Scientist: The target is Fis, a transcriptional activator from Legionella, possibly just one domain of it.
Target sequence: MEIIETNKAGTLSAAVTTLINTHIEAMGKNQVKNLYALVMEAIEPALFKEVLKFSHYNQSEAARCLGLSRGTLRTRLEAYFGEKYISKLKG
Starting minibinder sequence: SKAEKMRIATANYNFVASLATLVYALQREDLLEKRAKAGGEERERIDEELRELKEDFIERKARLRARHERELEAIRAEN

Predicted complex (target, then binder):
Amino acid sequence: MEIIETNKAGTLSAAVTTLINTHIEAMGKNQVKNLYALVMEAIEPALFKEVLKFSHYNQSEAARCLGLSRGTLRTRLEAYFGEKYISKLKG
Amino acid sequence: SKAEKMRIATANYNFVASLATLVYALQREDLLEKRAKAGGEERERIDEELRELKEDFIERKARLRARHERELEAIRAEN
Repeated sequence: MEIIETNKAGTLSAAVTTLINTHIEAMGKNQVKNLYALVMEAIEPALFKEVLKFSHYNQSEAARCLGLSRGTLRTRLEAYFGEKYISKLKG
Repeated sequence: SKAEKMRIATANYNFVASLATLVYALQREDLLEKRAKAGGEERERIDEELRELKEDFIERKARLRARHERELEAIRAEN
């Protein structure tokens, strides 16, 4: 633990690698599909929250920063958080 | 087969849930580290962030579980 700050990226990489290998073993080699989307789904909630804070909840600015349409942004926010962050959106 | 489809759906759910848990754990550790160095109002603000992080994670887990249940039900209902 004493080197965790200097090695966080390495620790995350190792943990993600382990989760991916576990997933591949659970699926079977010919059944792994859409892994990129699964990874992004797990990470996007944190990403979206930080971008909303940066953009002061301006939906046009947040959507532009994320490279998404405003509609896509709202659809994913609803899927991840329900109405919590949608009710805070401006613009 | 339905059994194979359900196994695949469960593996996908377990993967997403496990990775989301890892992300939460790392975010929590980061905030706790900052909290240890903070005092007064800064510590209080970090405590609010920790509370919100936990609430969002609980809601996220619940939504993932509900989606998984709907997916399994849809597989069971296939012709």
Every structure and every change in binding discussed here is computed with a structure prediction model; none of it is measured in the lab.

The starting design is the first parent sequence, and I need a binder at least as good. The first step makes three mutations in the binder: E4D and R7Q on helix 1, and R67K on helix 2. Does the variant clear that bar?

Colleague: Yes, and it is predicted to surpass it, so all three mutations carry forward. In the parent sequence, the R7 side chain hydrogen-bonds to the backbone of the target's A26 and M27. Q7 keeps the A26 bond and adds one to the target's N30. K67 keeps the salt bridge that R67 makes with the target's E41, and residue 4 has only slight contact before and after. Glutamine's neutral, polar side chain probably suits N30, but with three mutations together it can't take sole credit.

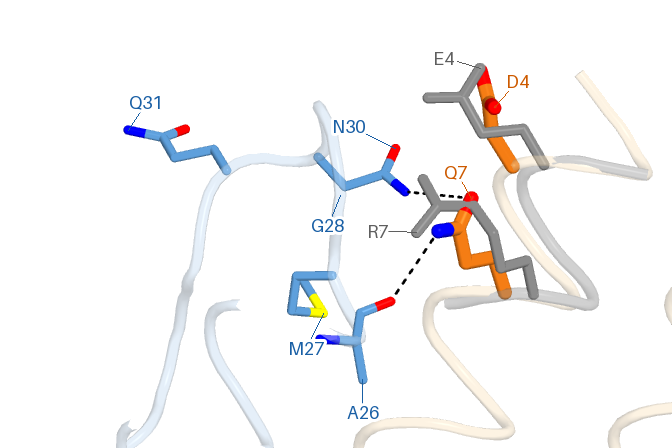
Binder mutations R7Q and E4D near target residues A26, M27, G28, N30 and Q31, with old side chains in gray, new ones in orange and the target in blue. Here and below, any dashes link polar atoms that lie close in one sampled model; the text follows the consensus of the predictions, so the two can differ.

Scientist: The next step puts Q7R, I8V, F15L and S18D on helix 1. Tell me whether this variant gains or loses affinity for the target.

Colleague: It is predicted to lose affinity, and by a lot, so the parent sequence stays. F15 packs against a greasy group on the target: L19, I20, L35, L38 and V39, with H23 beside them. L15 no longer reaches L35 or V39, probably because leucine is smaller than phenylalanine. D18 still touches the target's L19, now with a charge. R7 trades the N30 bond for one to the backbone of M27. The four mutations can't be separated.

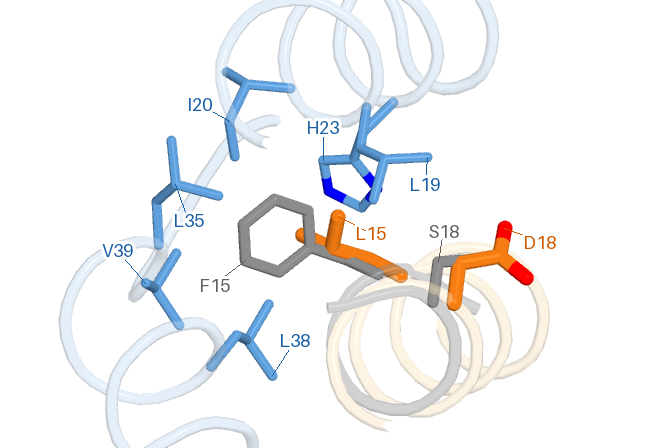
Binder mutations F15L and S18D near target residues L19, I20, H23, L35, L38 and V39.

Scientist: Now I8V returns, with L26V on helix 1 and E73A on helix 2. Is binding lost with these three?

Colleague: No, it's predicted to be preserved, about level with the parent sequence, which stays in place. V8 packs on the target's M27 and N30 just as I8 does, so the smaller greasy side chain seems to be enough there. Residue 26 only grazes the target's L12 in either form, and residue 73 has no steady contact to lose.

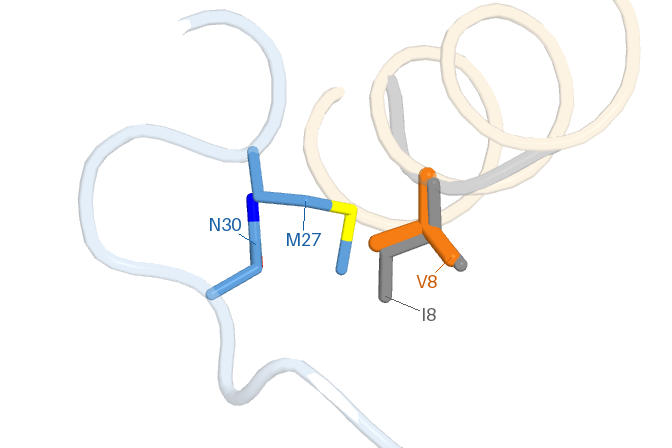
Binder mutation I8V near target residues M27 and N30.

Scientist: The next step keeps I8V but pairs it with E59I on helix 2. I need at least the parent sequence's binding. Does the variant clear that bar?

Colleague: Yes, it is predicted to surpass it, so V8 and I59 both carry forward. V8 again holds M27 and N30. E59 has no steady contact with the target, whereas I59 packs on the target's F81, a plausible match of greasy with aromatic. Nearby, R63 now hydrogen-bonds to the backbone of the target's E78 and A79, while E52 gives up its salt bridge with K84. I8V made little difference in the step before, which points towards E59I without proving it.

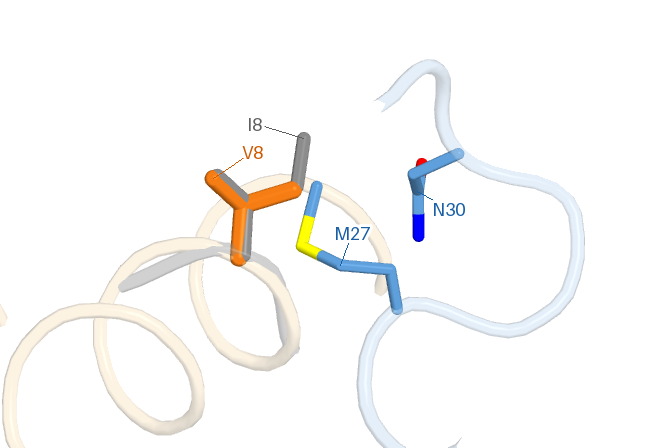
Binder mutation I8V, here made together with E59I, near target residues M27 and N30.

Scientist: Next come L26F and E29Q, both on helix 1. Does this variant gain or lose affinity?

Colleague: Neither; predicted affinity is about unchanged, and the parent sequence stays. F26 does pack on the target's T11 and L12, where L26 has only a light touch on L12. Q29 loses a faint contact with the target's K8, probably because it no longer carries a negative charge. Extra packing at position 26 brings no visible benefit in this pairing.

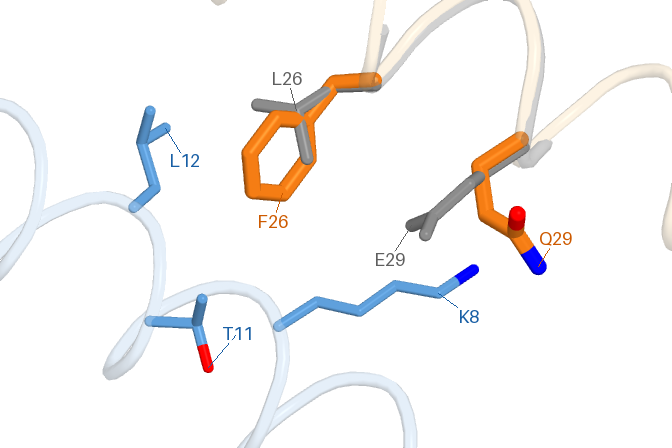
Binder mutations L26F and E29Q near target residues K8, T11 and L12.

Scientist: The following step makes L22G on helix 1 and E52R on helix 2. Is binding lost?

Colleague: Yes, binding is predicted to decline, so neither mutation is kept. L22 packs on the target's L12 and A15, and G22, with no side chain to offer, touches nothing steadily. E52 has light contact with K49, K84, Y85 and K88, which R52 loses; a positive charge is a likely misfit among three lysines. A new salt bridge from the binder's D30 to the target's K8 doesn't make up the difference.

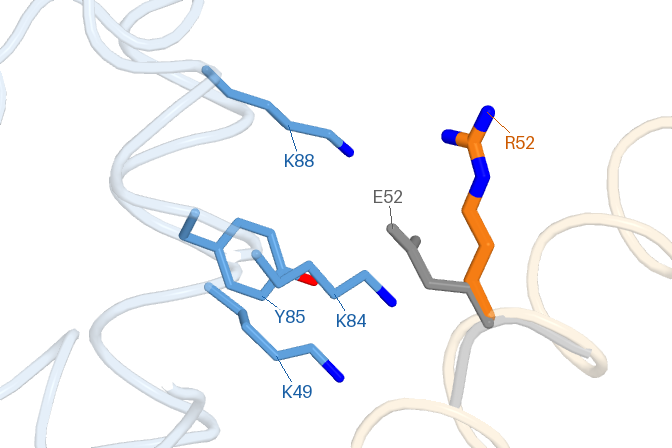
Binder mutation E52R near target residues K49, K84, Y85 and K88.

Scientist: Now A20L and E29Q on helix 1 join R63K on helix 2. Does that match the parent sequence, at least?

Colleague: No, it is predicted to fall far short, and the parent sequence stands. R63 hydrogen-bonds to the backbone of the target's E78 and A79 and packs on A79 and F81. K63 keeps only a slight touch on Y80, so the positive charge alone is probably not what matters there. The binder's D56 also loses F81, K84 and Y85. L20 gains packing on the target's A42. E29Q looked harmless earlier beside L26F, so suspicion falls on the other two.

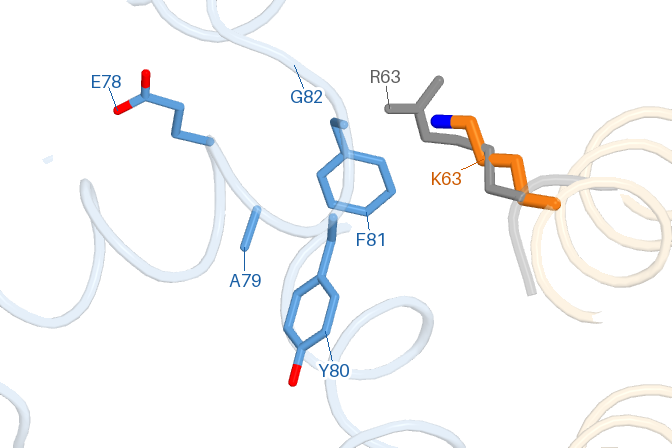
Binder mutation R63K near target residues E78, A79, Y80, F81 and G82.

Scientist: Take E52Y and R60K, both on helix 2. Does the variant gain or lose affinity for the target?

Colleague: It is predicted to lose a great deal of affinity, so the parent sequence remains. R60 hydrogen-bonds to the backbone of the target's E41, forms a salt bridge with the same residue, and packs on P45 and Y80. K60 keeps the backbone bond and nothing else, perhaps because lysine lacks arginine's broad, flat end. Y52 has no steady contact, and D56 loses its hold on K49, F81 and K84. The two mutations aren't tested apart, so neither can be singled out.

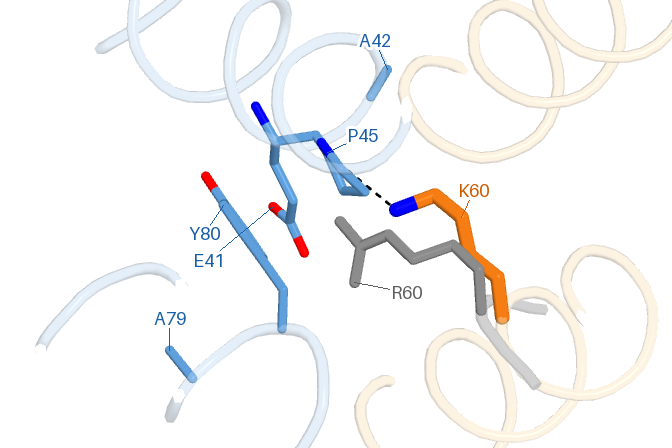
Binder mutation R60K near target residues E41, A42, P45, A79 and Y80.

Scientist: The next step has D4E and A11E on helix 1, and R63Y on helix 2. Is binding lost with these?

Colleague: Yes, it's predicted to drop sharply, and none of the three is kept. A11 packs on the target's A26 and M27, and its backbone hydrogen-bonds to H23. E11 still packs but loses that bond, and a charge is probably unwelcome beside M27. E4 loses D4's salt bridge with the target's K29, and Y63 keeps A79 but not the backbone bonds or F81. Q7 also loses both of its hydrogen bonds.

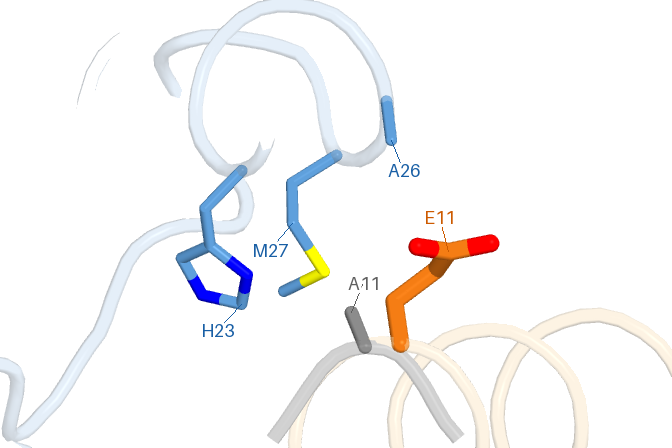
Binder mutation A11E near target residues H23, A26 and M27.

Scientist: Then come A11Y and F15I, both on helix 1. I'm still asking for parent-level binding. Does this clear the bar?

Colleague: No, it is predicted to fall well short, and the parent sequence stays. Of F15's six target contacts, I15 keeps only H23. Isoleucine, like leucine before it, is smaller than phenylalanine and probably can't cover the same greasy surface. Y11 packs on H23, A26 and M27 but loses the backbone bond to H23, and Q7 again loses its bonds to A26 and N30. The two mutations can't be told apart here.

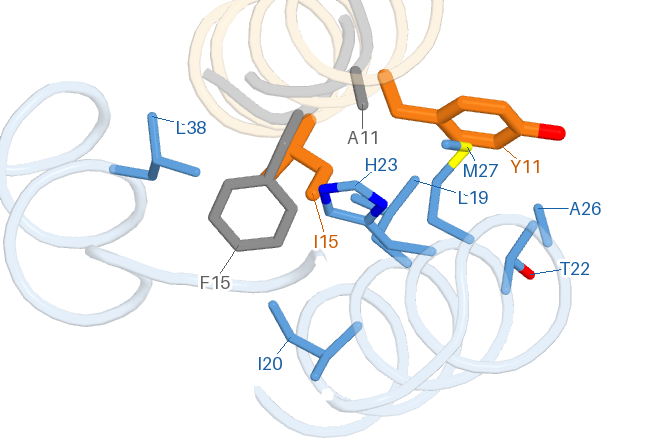
Binder mutations F15I and A11Y near target residues L19, I20, T22, H23, A26, M27 and L38.

Scientist: Next are D4N and A20E on helix 1, with L53F on helix 2. Does affinity go up or down?

Colleague: Down: the variant is predicted to lose affinity, and the parent sequence is unchanged. N4 has no charge to pair with the target's K29, so D4's salt bridge goes. E20 packs on the target's A42, and F53 has only slight contact with K49 and E50. R60 gains contacts with Y80 and F81, yet Q7 loses its bond to N30. With gains and losses side by side, no single mutation can be blamed.

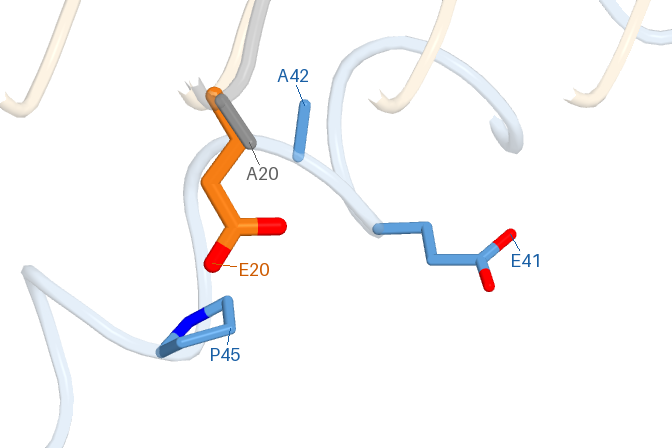
Binder mutation A20E near target residues E41, A42 and P45.

Scientist: A four-part step now: D4S and V16Q on helix 1, E52G and D56W on helix 2. Is binding lost?

Colleague: Yes, the prediction is a severe loss, and nothing carries forward. The model can't settle on a way for this variant to sit on the target, so there are no new contacts to interpret. What is at stake is clear from the parent sequence: V16 packs on L38, E41 and A42, while D56 forms salt bridges with K49 and K84 and hydrogen-bonds to Y85. Tryptophan can't replace the negative charge between those lysines, a likely part of the problem.

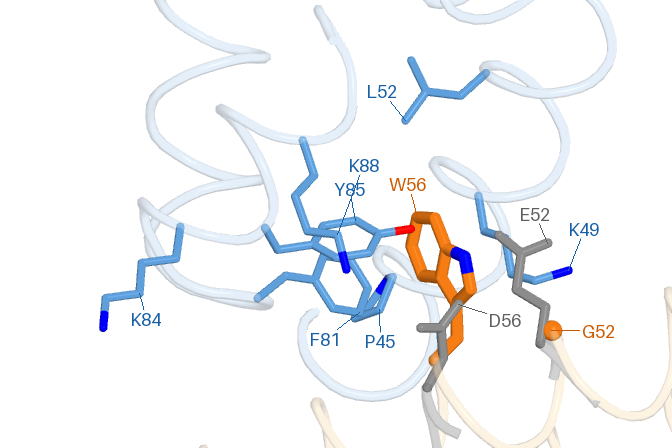
Binder mutations D56W and E52G near target residues P45, K49, L52, F81, K84, Y85 and K88.

Scientist: The next step combines A20Q on helix 1 with I59V and R63M on helix 2. Is it at least a match for the parent sequence?

Colleague: No, it is predicted to be far weaker, so the parent sequence stays. M63 packs on Y80 and F81 but makes none of R63's hydrogen bonds to the backbone of E78 and A79, as expected from a side chain without polar hydrogens. V59 loses I59's packing on F81. Q20 touches A42 as lightly as A20 does, so the contacts give no reason to single it out.

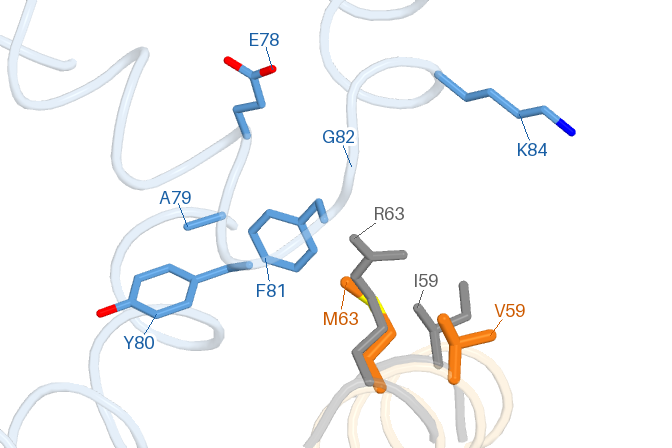
Binder mutations R63M and I59V near target residues E78, A79, Y80, F81, G82 and K84.

Scientist: Now A20K on helix 1 with L53F on helix 2. Does the variant gain or lose affinity?

Colleague: It is predicted to lose affinity heavily, and both mutations are dropped. On its own, position 20 looks improved: K20 packs on the target's A42 and hydrogen-bonds to the backbone of E41. Elsewhere, though, D56 loses F81, its salt bridge with K84 and its bond to Y85. That may account for the drop, but the contacts don't show why D56 lets go.

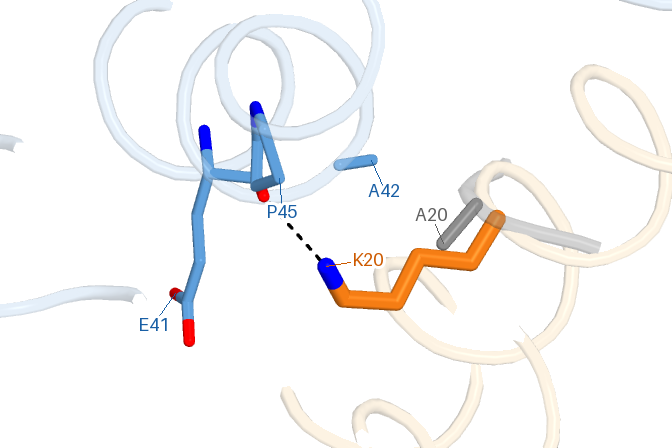
Binder mutation A20K near target residues E41, A42 and P45.

Scientist: This step has Q7M and V8A on helix 1, E52Q and D56N on helix 2. Is binding lost with them?

Colleague: Yes, a large decline is predicted, and the parent sequence holds. N56 packs on K49 but loses the salt bridges to K49 and K84 and everything at F81 and Y85; asparagine is similar in size to aspartate, so the missing charge is the likely reason. M7 gives up both of Q7's hydrogen bonds. A8 still touches M27 and N30. Four mutations together leave the shares unknown.

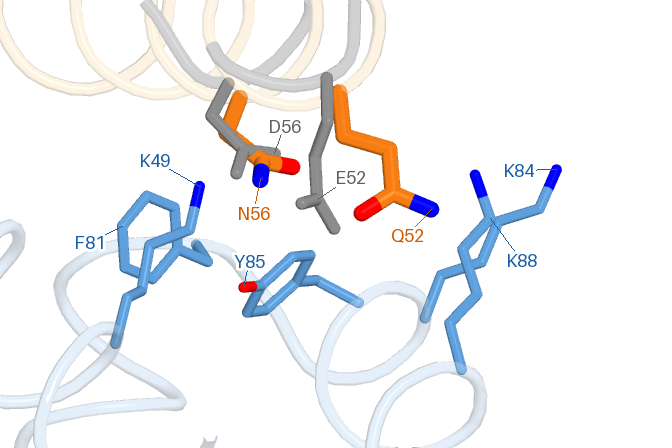
Binder mutations D56N and E52Q near target residues K49, F81, K84, Y85 and K88.

Scientist: Next, V8S and Q27I on helix 1 with R60E on helix 2. Does that clear the parent sequence's bar?

Colleague: No, it is predicted to fall far below it, and none of the three is kept. E60 packs on P45 but loses Y80 and both links to the target's E41, where two negative charges now probably repel. S8 keeps M27 and loses N30. Residue 27 merely brushes A46 in either form. I59 also loses F81, so the damage isn't confined to one place.

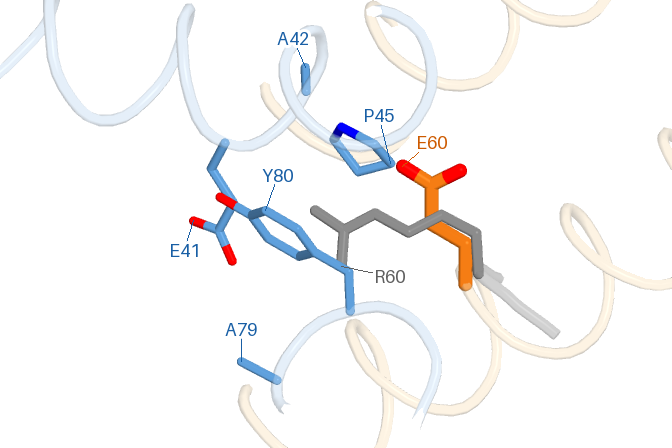
Binder mutation R60E near target residues E41, A42, P45, A79 and Y80.

Scientist: Then Q7P, A20G and L22D on helix 1, plus R63W on helix 2. Up or down in affinity?

Colleague: Sharply down, by prediction, so the parent sequence stays. W63 packs on A79 but loses F81 and the backbone bonds to E78 and A79. P7 has no steady contact, since its side chain can't hydrogen-bond. D22 keeps A15 and loses L12, and F15 slips off L35. Losses appear along both helices, and they can't be assigned to one mutation.

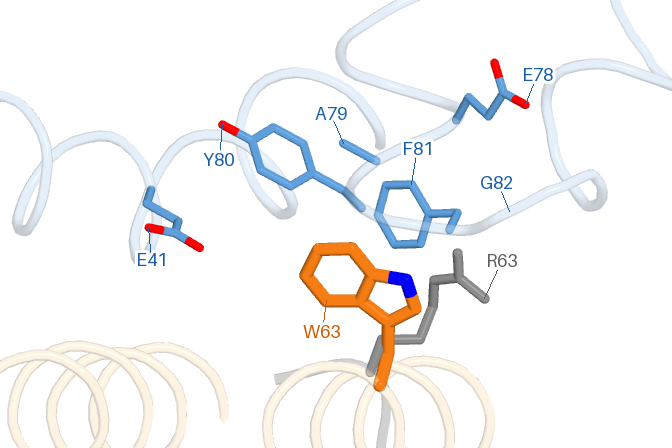
Binder mutation R63W near target residues E41, E78, A79, Y80, F81 and G82.

Scientist: Now L19I and L22N, both on helix 1. Is binding lost?

Colleague: Yes, it is predicted to fall a long way, and both mutations are discarded. I19 keeps all of L19's packing, on the target's own L19, V39 and A42. N22 keeps A15 but loses L12, probably because a polar side chain suits that greasy residue poorly. Q7 also loses its bond to N30. These changes look modest for so large a drop, so the contacts explain it only in part.

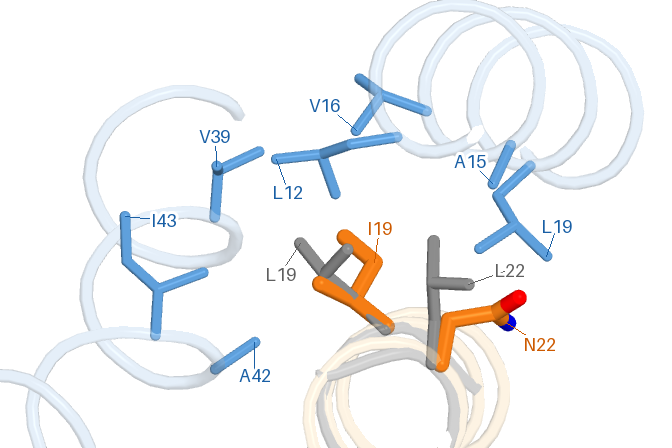
Binder mutations L19I and L22N near target residues L12, A15, V16, L19, V39, A42 and I43.

Scientist: The next step makes four mutations on helix 2: the binder's own E41P, then R45K, E48A and R60F. Does it at least equal the parent sequence?

Colleague: Yes, it is predicted to surpass it, and all four mutations carry forward. F60 gives up R60's salt bridge and hydrogen bond to the target's E41 but keeps the packing on P45 and Y80. An aromatic side chain probably suits that proline and tyrosine well. Residues 41, 45 and 48 of the binder have no steady target contact before or after, so any contribution from them would be indirect. No variant isolates R60F.

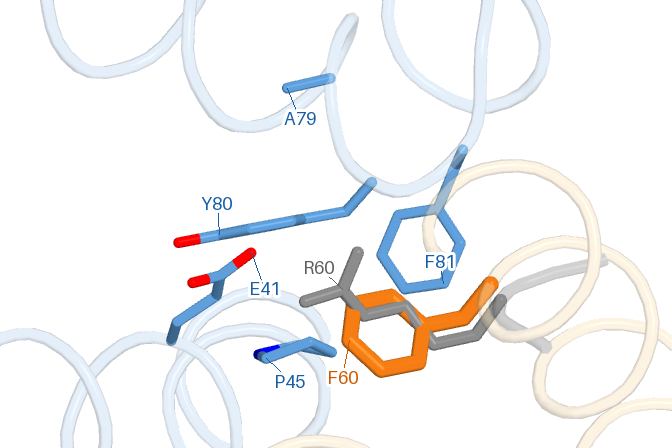
Binder mutation R60F near target residues E41, P45, A79, Y80 and F81.

Scientist: Which design is the overall best, then?

Colleague: The one from that step. It is predicted to bind far better than the starting design, with a confidently modelled interface.
Final sequence: SKADKMQVATANYNFVASLATLVYALQREDLLEKRAKAGGPEREKIDAELRELKEDFIIFKARLRAKHERELEAIRAEN

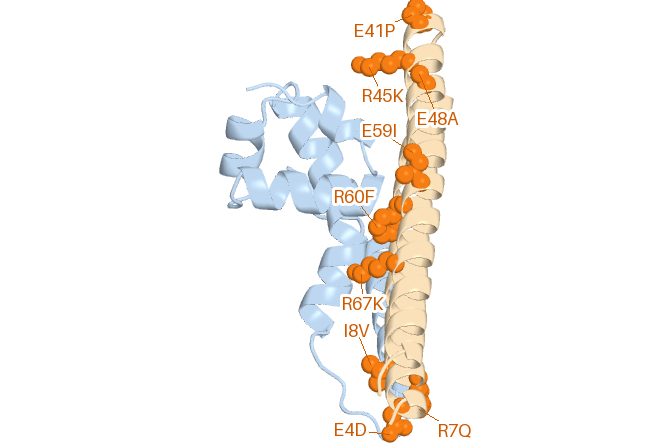
The whole final complex, with the target in pale blue, the binder in pale orange and the side chains that differ from the start as orange spheres.

Scientist: What does this target want from a binder?

Colleague: On helix 1, the predictions favor a greasy stripe. F15 is central: both smaller replacements, leucine and isoleucine, come with large predicted losses. L22 should stay greasy, since glycine, aspartate and asparagine all appear in weaker variants. V16 and L19 belong to the same stripe, though each is tested only once, in company. Position 8 accepts isoleucine or valine, while alanine and serine appear only in failing combinations. A11 is best left small and uncharged.

At the start of that helix, Q7 suits the backbone of A26 and the side of N30, and D4 pairs with K29.

On helix 2, keep a negative charge at D56 for K49 and K84, and keep R63 for the backbone of E78 and A79. Lysine, tyrosine, methionine and tryptophan at position 63 all come with large predicted losses. I59 offers F81 a greasy partner. Position 60 favors a side chain that packs on P45 and Y80: phenylalanine appears in the best design, arginine works, and lysine and glutamate do poorly.

Avoid small or polar replacements in the greasy stripe, and avoid removing the charge at D56. Be wary of changing A20 too: five replacements all sit in weaker variants, although always beside other mutations. That caution applies throughout, because every step combines mutations, so these are leanings from predictions, not proven rules.